# Recognition of a putative transcriptional regulator by a nanobody

The target was a putative transcriptional regulator, possibly a single domain of it: MKKRASDSTGLGVLMVDVKQAAAMCNIGVSTVWKLVKNGKFPKPIAFTPKCVRWKRSDIVEWVKTLSTNDTSAA

The starting nanobody, numbered sequentially along its chain, was: QVQLQESGGGLVQPGGSLRLSCAASGDVISIIRSGWYRQAPGHQRELVAVKLNDEPPEYTESVKGRFTISRDNARKMVYLQMNSLKPEDTAVYYCNAVALIRAGGTLEVRGYWGQGTQVTVSS

Folding the sequences together gives this model.
């Protein structure tokens, strides 16, 4: 069972859950949480303690910022 | 360490086609965002094409309908198919990738640039 009822709330274009965020980035869900824990992924928005989402635009901008930063090739 | 290496550049007549390739080597787990940029003499480097995994590709206006970005995630390859080439497309083309890597036992996300490949479209 895991069709996303939360995706049908009308926020799906603007907000993504962890599964959608992982798919956007071609990484696993557990990897998203590891990166969040270490401060290496955009911080999510907690609508409730158990309902956590990201702005889709925050993820897009975060990755765009990394592509324009030459310090990663040290 | 991670390196990006472009290939497929060269000299071509107007209206011709080229396919650029970019190979990612080293401890790359996955490519998150891939892109192609170009720089002509006397100009700033400009975006040509970019692809975030599940998002539609974006192209600069002057190449829409002529260029196609693609990639092979299993082989860590990024491509740019360039059709209907014009003299204005003459530039050094750079591969760019944002990748998930393993650095010292820790997962990190970093951006990388290739060295560039020359594309010359002579009229």
């Amino acid at each position: 069972m895991k069709k996303r009822a939360s995706d049908s709330t009308g926020l799906g274009v603007l907000m993504v859950d962890v599964k959608q965020a992982a798919a956007m980035c071609n990484i696993g869900v557990s990897t998203v949480w590891k990166l969040v824990k270490n401060g290496k992924f955009p911080k999510p928005i907690a609508f409730t303690p158990k309902c956590v989402r990201w702005k889709r635009s925050d993820i897009v901008e975060w990755v765009k910022t990394l592509s324009t930063n030459d310090t990663s090739a040290a | 360490q991670v390196q990006l290496q472009e290939s497929g550049g060269g000299l071509v007549q107007p209206g011709g086609s080229l396919r650029l390739s970019c190979a990612a080597s080293g401890d790359v787990i996955s490519i998150i965002r891939s892109g192609w940029y170009r720089q002509a003499p006397g100009h700033q480097r400009e975006l040509v094409a970019v692809k975030l995994n599940d998002e539609p590709p974006e192209y600069t206006e002057s190449v829409k309908g002529r260029f196609t970005i693609s990639r092979d995630n299993a082989r860590k390859m990024v491509y740019l198919q360039m059709n209907s080439l014009k003299p204005e497309d003459t530039a050094v083309y750079y591969c760019n990738a944002v990748a998930l890597i393993r650095a010292g036992g820790t997962l990190e996300v970093r951006g990388y640039w290739g060295q560039g490949t020359q594309v010359t479209v002579s009229s």

All structures and binding changes described here were predicted by computation, and none was observed experimentally.

## CDR2 beside target M24 and R56

The first trial examined E55L, which was predicted to reduce binding. In CDR2, the glutamate had rested against target M24 and formed a salt bridge with target R56. Leucine kept neither interaction and only grazed target R56 and V60, apparently giving up a charge pair for little nonpolar contact. The starting design remained the template, the best design so far and the basis for the next trial.

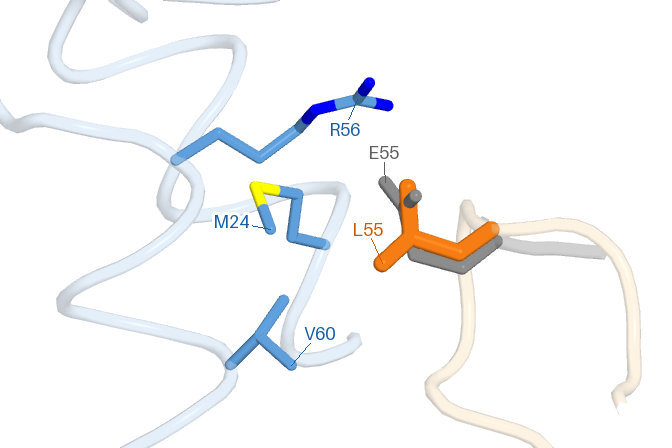
E55L near target M24, R56 and V60, with the old side chain in gray, the new one in orange and target residues in blue. In every panel, a dashed line is a polar contact in that particular model; the text goes by what most predictions agree on, which may be fewer bonds.

D54L/E55I gave what was expected to be a far better binder, and it became the template. Binder D54 had touched only target A23, whereas leucine covered both A23 and M24. Isoleucine at 55 kept contact with target M24 but lost the salt bridge. Covering this nonpolar patch of helix plausibly outweighed that loss, although the trial did not separate the substitutions.

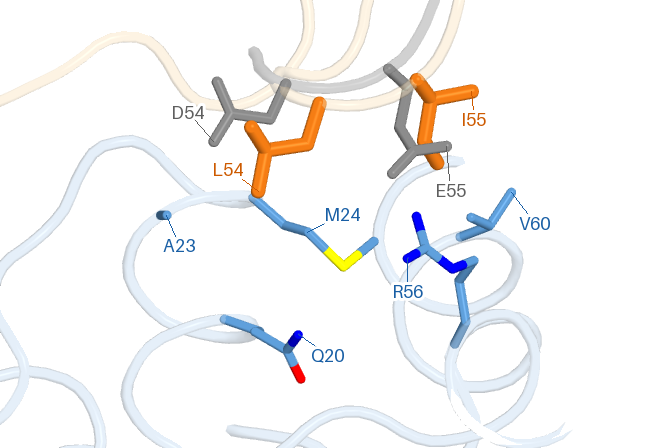
D54L/E55I with target Q20, A23, M24, R56 and V60.

## The target helix from V60 to S67

With R33L in CDR1, the modelled complex seemed more tightly bound, and the substitution was carried forward. Arginine had stretched along target V63, K64 and S67, hydrogen bonding to the serine. Leucine touched only V63, while binder E58 gained a salt bridge to target K64. Removing a positive charge beside that lysine may have favored the new pairing.

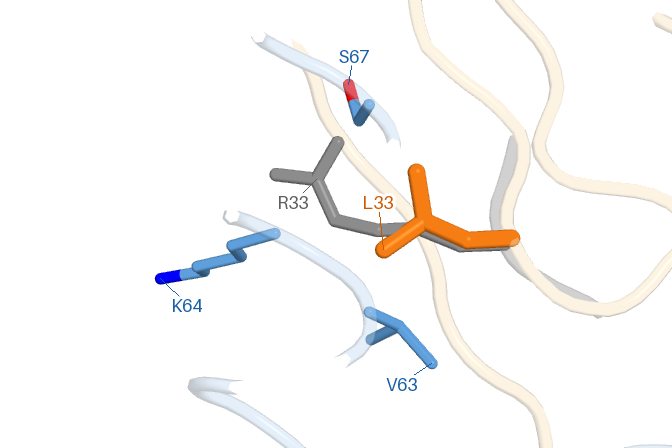
R33L with target V63, K64 and S67.

In the L52M/A99L variant, predicted recognition of the target improved, and both substitutions entered the template. Methionine in CDR2 met the same target residues as leucine had, M24, V60 and V63, and position 99 in CDR3 made no lasting contact before or after. Elsewhere, binder I32 and V98 reached target V63 and binder E108 reached target K40, while binder N53 lost a backbone hydrogen bond and I55 drew away from the target. A small adjustment in seating may explain the gain, but neither substitution could be credited alone.

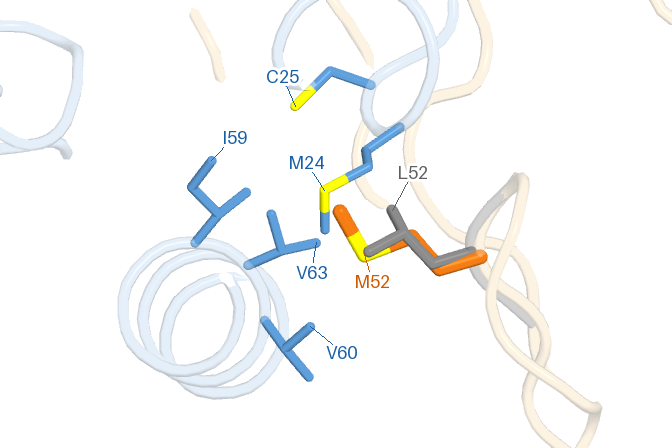
L52M with target M24, C25, I59, V60 and V63.

Computed affinity for I32Q/N96R was severely compromised, and the pair was discarded. Binder I32, in CDR1, had lain against target C25, I27 and V63, and binder N96, in CDR3, had hydrogen bonded to target S67. The variant could not be placed reliably on the target, so its contacts were unknown. A polar amide in a nonpolar site, a long charged side chain in place of a compact one, or both could have been responsible.

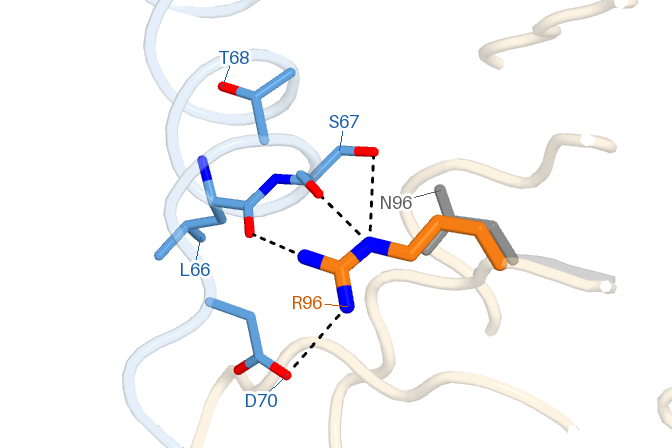
N96R with target L66, S67, T68 and D70.

After I32V/Y112N, the interface was predicted to be about as stable as before, and the template was kept. Valine at 32 still touched target C25 and V63 but no longer reached I27, while position 112 in CDR3 had no persistent contact in either form. A hydrogen bond from binder S30 to target N26 also disappeared, as did the packing of binder E108 against target K40. Position 32 thus seemed to tolerate a smaller nonpolar side chain.

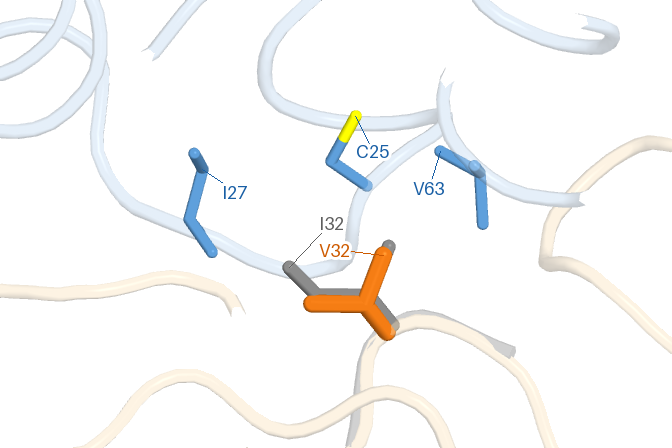
I32V with target C25, I27 and V63.

## The target surface around M24 and N26

The next trial tested M52L/I55E, and the prediction was essentially no change in binding, so the template stood. Both positions had returned to their starting residues. Leucine kept the contacts with target M24, V60 and V63, and glutamate, replacing a loosely engaged isoleucine, touched target M24 and V60 and restored the salt bridge to R56. That bridge brought no evident net gain, perhaps because pairing charges also costs them some hydration.

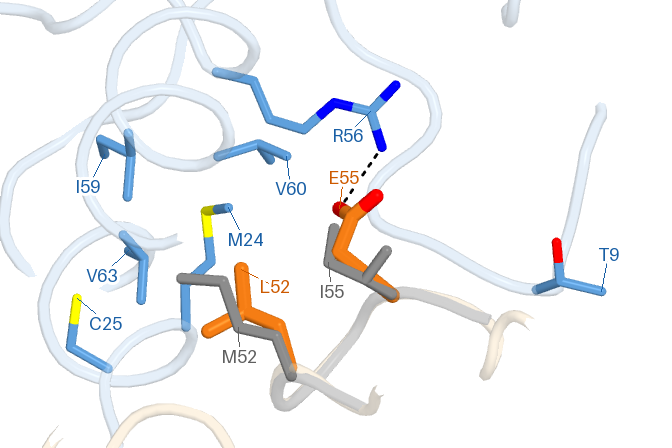
M52L/I55E with target T9, M24, C25, R56, I59, V60 and V63.

I31F/N53I was expected to make a far poorer binder than the template and was dropped. Position 31 kept its hydrogen bond to target N26, which used the binder's backbone. Binder N53 had hydrogen bonded to the backbone of target A23 and lain against A23 and M24, whereas isoleucine touched N26 instead. Binder M52 also lost target M24. An isoleucine side chain cannot replace an amide's hydrogen bond, which offered one explanation, though a penalty from the bulky phenylalanine could not be excluded.

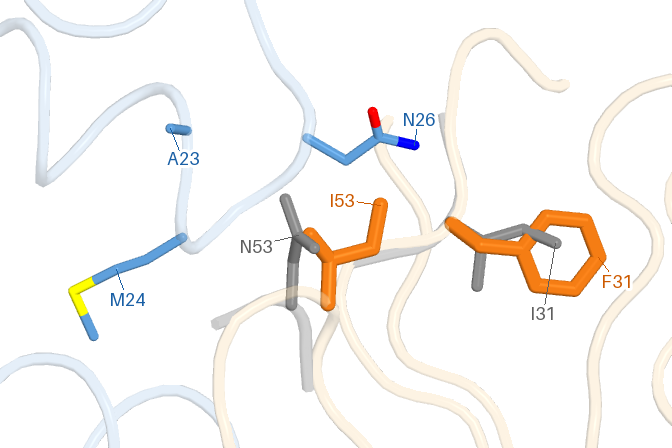
I31F/N53I with target A23, M24 and N26.

## Side chains facing target V63 and K64

With L33W, the modelled complex seemed about as tightly bound, and leucine was retained. Tryptophan extended the contact from target V63 to K64 and S67. Among other shifts, however, the salt bridge from binder E58 to target K64 vanished, binder I32 lost target V63, and binder M52 lost target V60. The larger ring appeared to gain about as much as it displaced.

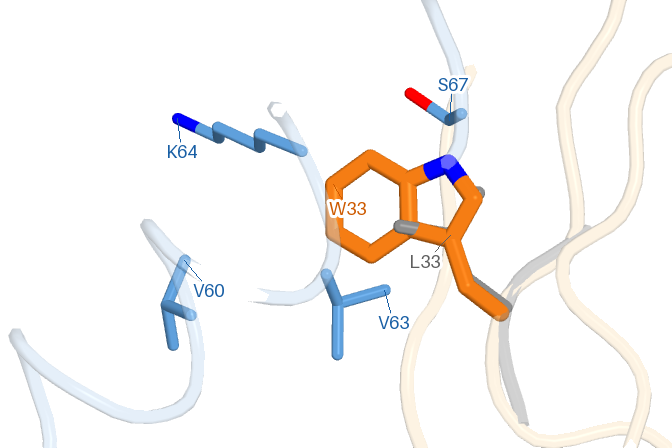
L33W with target V60, V63, K64 and S67.

In the CDR3 variant V98K/T106D, predicted recognition was poorer than in the template, which stayed in place. Valine had nestled against target V63, L66 and S67. Lysine still touched V63 and L66 and hydrogen bonded to the target backbone at V63, K64 and L66, while position 106 lost its glancing contact with target K40. Although further hydrogen bonds formed nearby, others were lost from binder S30 and I31 to target N26, and from binder N96 to the backbone of target S67. The new bonds may not have repaid this disturbance and the cost of partly burying a charge.

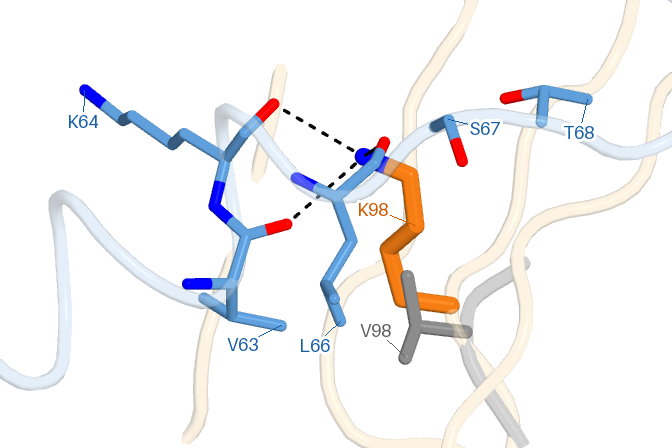
V98K with target V63, K64, L66, S67 and T68.

Computed affinity fell with M52W/E58Y, and neither substitution was kept. Tryptophan at 52 held on to target V60 and V63 but lost M24. Tyrosine at 58 gave up the salt bridge to target K64 without finding another steady partner, and the bridge between binder E108 and target K40 also disappeared. Lost charge pairing, a poorer fit of the rigid ring at 52, or both could account for the decline.

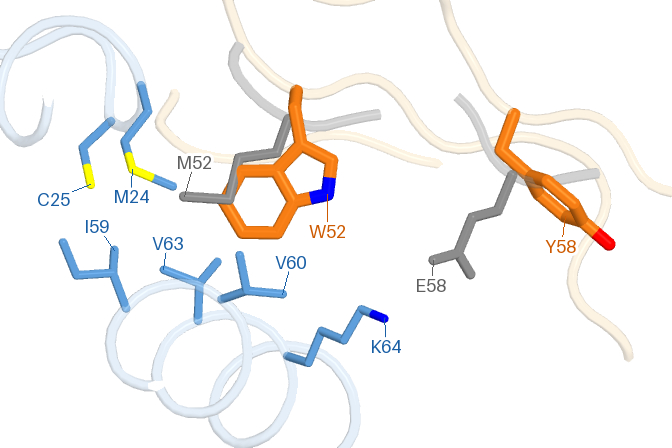
M52W/E58Y with target M24, C25, I59, V60, V63 and K64.

## CDR3 and the loops beside it

After Y112R, the modelled interface was about as stable as before, leaving the template unchanged. Neither tyrosine nor arginine engaged the target consistently, and a new hydrogen bond from the backbone of binder L107 to target K40 brought no clear benefit. Position 112 appeared to lie outside the binding surface.

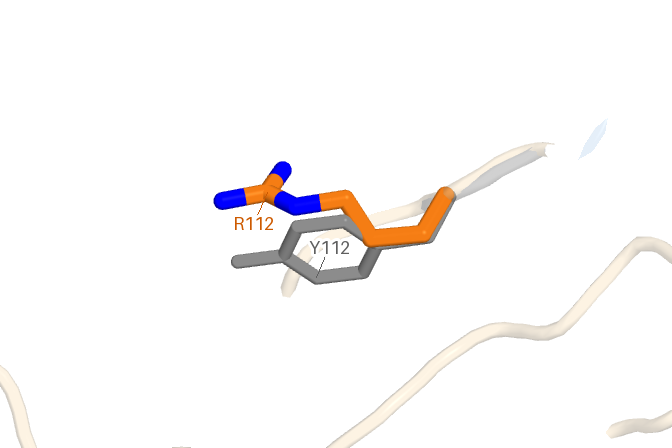
Y112R, with no target residue close enough to be drawn.

The trial of S30A/I55E returned a prediction of little effect on binding, and the pair was not adopted. Binder S30, in CDR1, had hydrogen bonded to the backbone and side chain of target N26, whereas alanine merely brushed N26 and I27. Glutamate at 55 again paired with target R56. The loss and gain might have cancelled, or each might have been small.

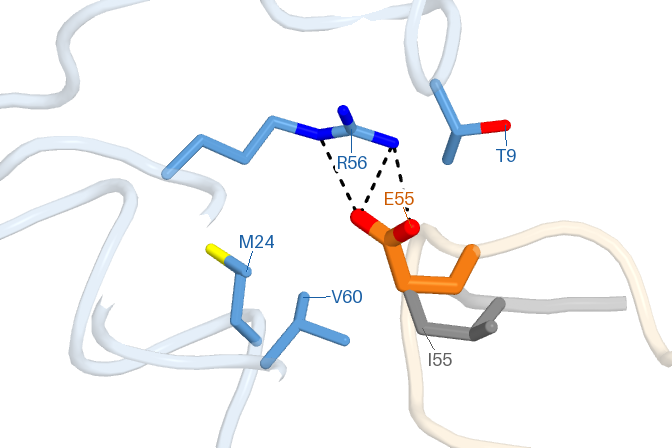
I55E with target T9, M24, R56 and V60.

V109Y/Y112L was expected to yield a far poorer binder, and the template was retained. Binder V109 had sat against a hydrophobic cluster of target L35, W62 and L66. Tyrosine left that cluster and hydrogen bonded to the backbone of target C25, while binder L100 lost target T31 and binder E108 lost target K40. Position 112 still made no steady contact and had tolerated other replacements, so the likelier cause was a tyrosine too large for the valine's site.

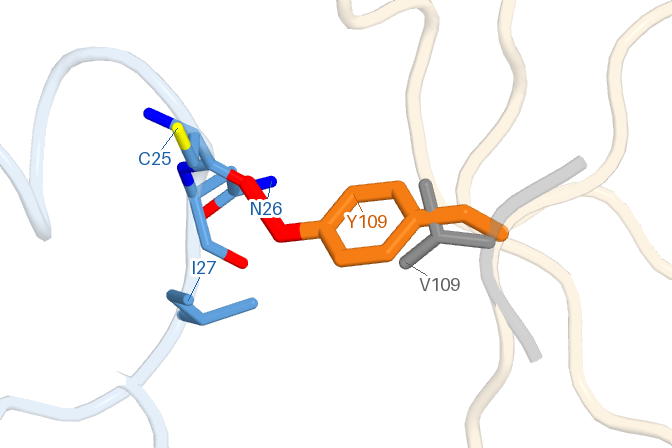
V109Y with target C25, N26 and I27, the old binder laid onto the new pose.

With S30A/A103L, the modelled complex seemed about as tightly bound as the template, which was kept. Alanine again gave up the hydrogen bonds to target N26, binder L100 lost target T31, and position 103 in CDR3 found no lasting partner with either residue. With no restored salt bridge to compensate this time, the result suggested that the serine's bonds contributed little.

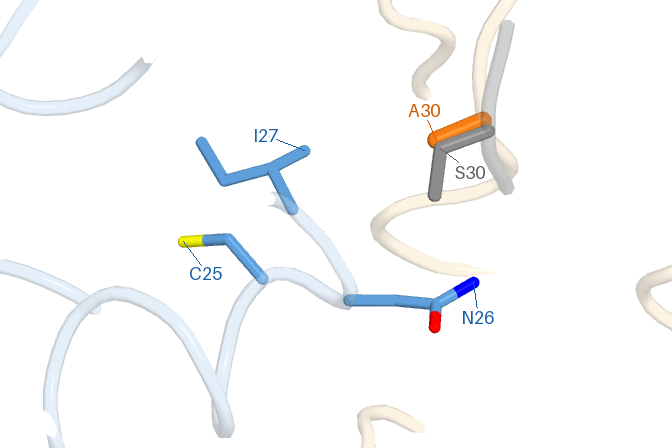
S30A with target C25, N26 and I27.

Predicted affinity for L54I/N96H was compromised, and the pair was set aside. Isoleucine at 54 touched target A23 and M24, as leucine had. Histidine at 96 still hydrogen bonded to the side chain of target S67 but lost asparagine's bond to its backbone. CDR2 gained contacts around target M24, while binder S30 lost a bond to target N26. The missing backbone bond at S67 was a plausible cause, although the altered branching at 54 might also have mattered.

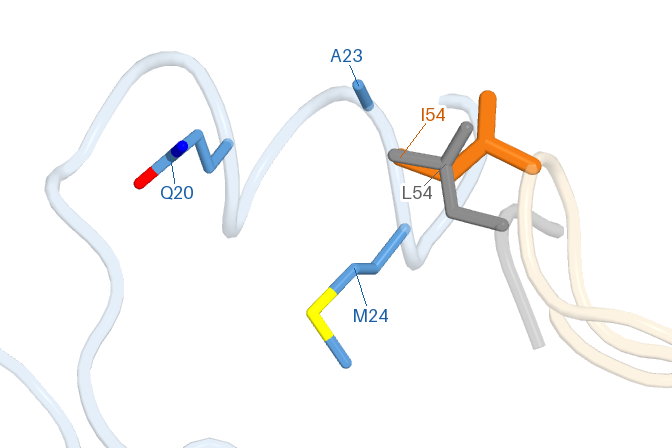
L54I with target Q20, A23 and M24.

## The interface as a whole

The best design came from the fourth trial and carried R33L/L52M/D54L/E55I/A99L. It was predicted to bind far better than the starting nanobody, with a confidently modelled interface.

Its sequence was: QVQLQESGGGLVQPGGSLRLSCAASGDVISIILSGWYRQAPGHQRELVAVKMNLIPPEYTESVKGRFTISRDNARKMVYLQMNSLKPEDTAVYYCNAVLLIRAGGTLEVRGYWGQGTQVTVSS

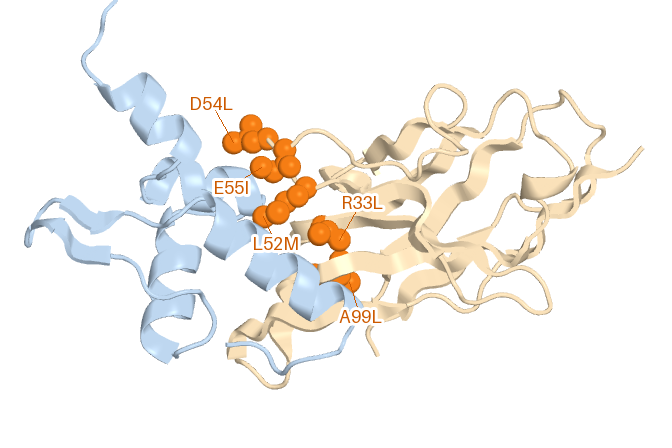
The final complex, with the target in pale blue, the binder in pale orange and the side chains that differ from the start as orange spheres.

The predictions favored moderately sized nonpolar side chains over the target's hydrophobic surfaces. These were leucine at binder position 54 against target A23 and M24, methionine or leucine at 52 against target M24, V60 and V63, and isoleucine or valine at 32 beside target C25. They also favored leucine over arginine at 33, with tryptophan tolerated, and valine at both 98 and 109 around target L66.

The preferred polar contacts joined binder N53 and N96 to the target backbone at A23 and S67, and binder E58 and E108 to target K64 and K40. Binder positions 30, 103 and 112 appeared permissive, and 55 accepted glutamate or isoleucine, although leucine there was unfavorable in the starting design. Mostly on the evidence of paired substitutions, the predictions argued against replacing either asparagine, placing polar or charged groups at 32 or 98, and introducing large aromatic rings at 52, 58 or 109.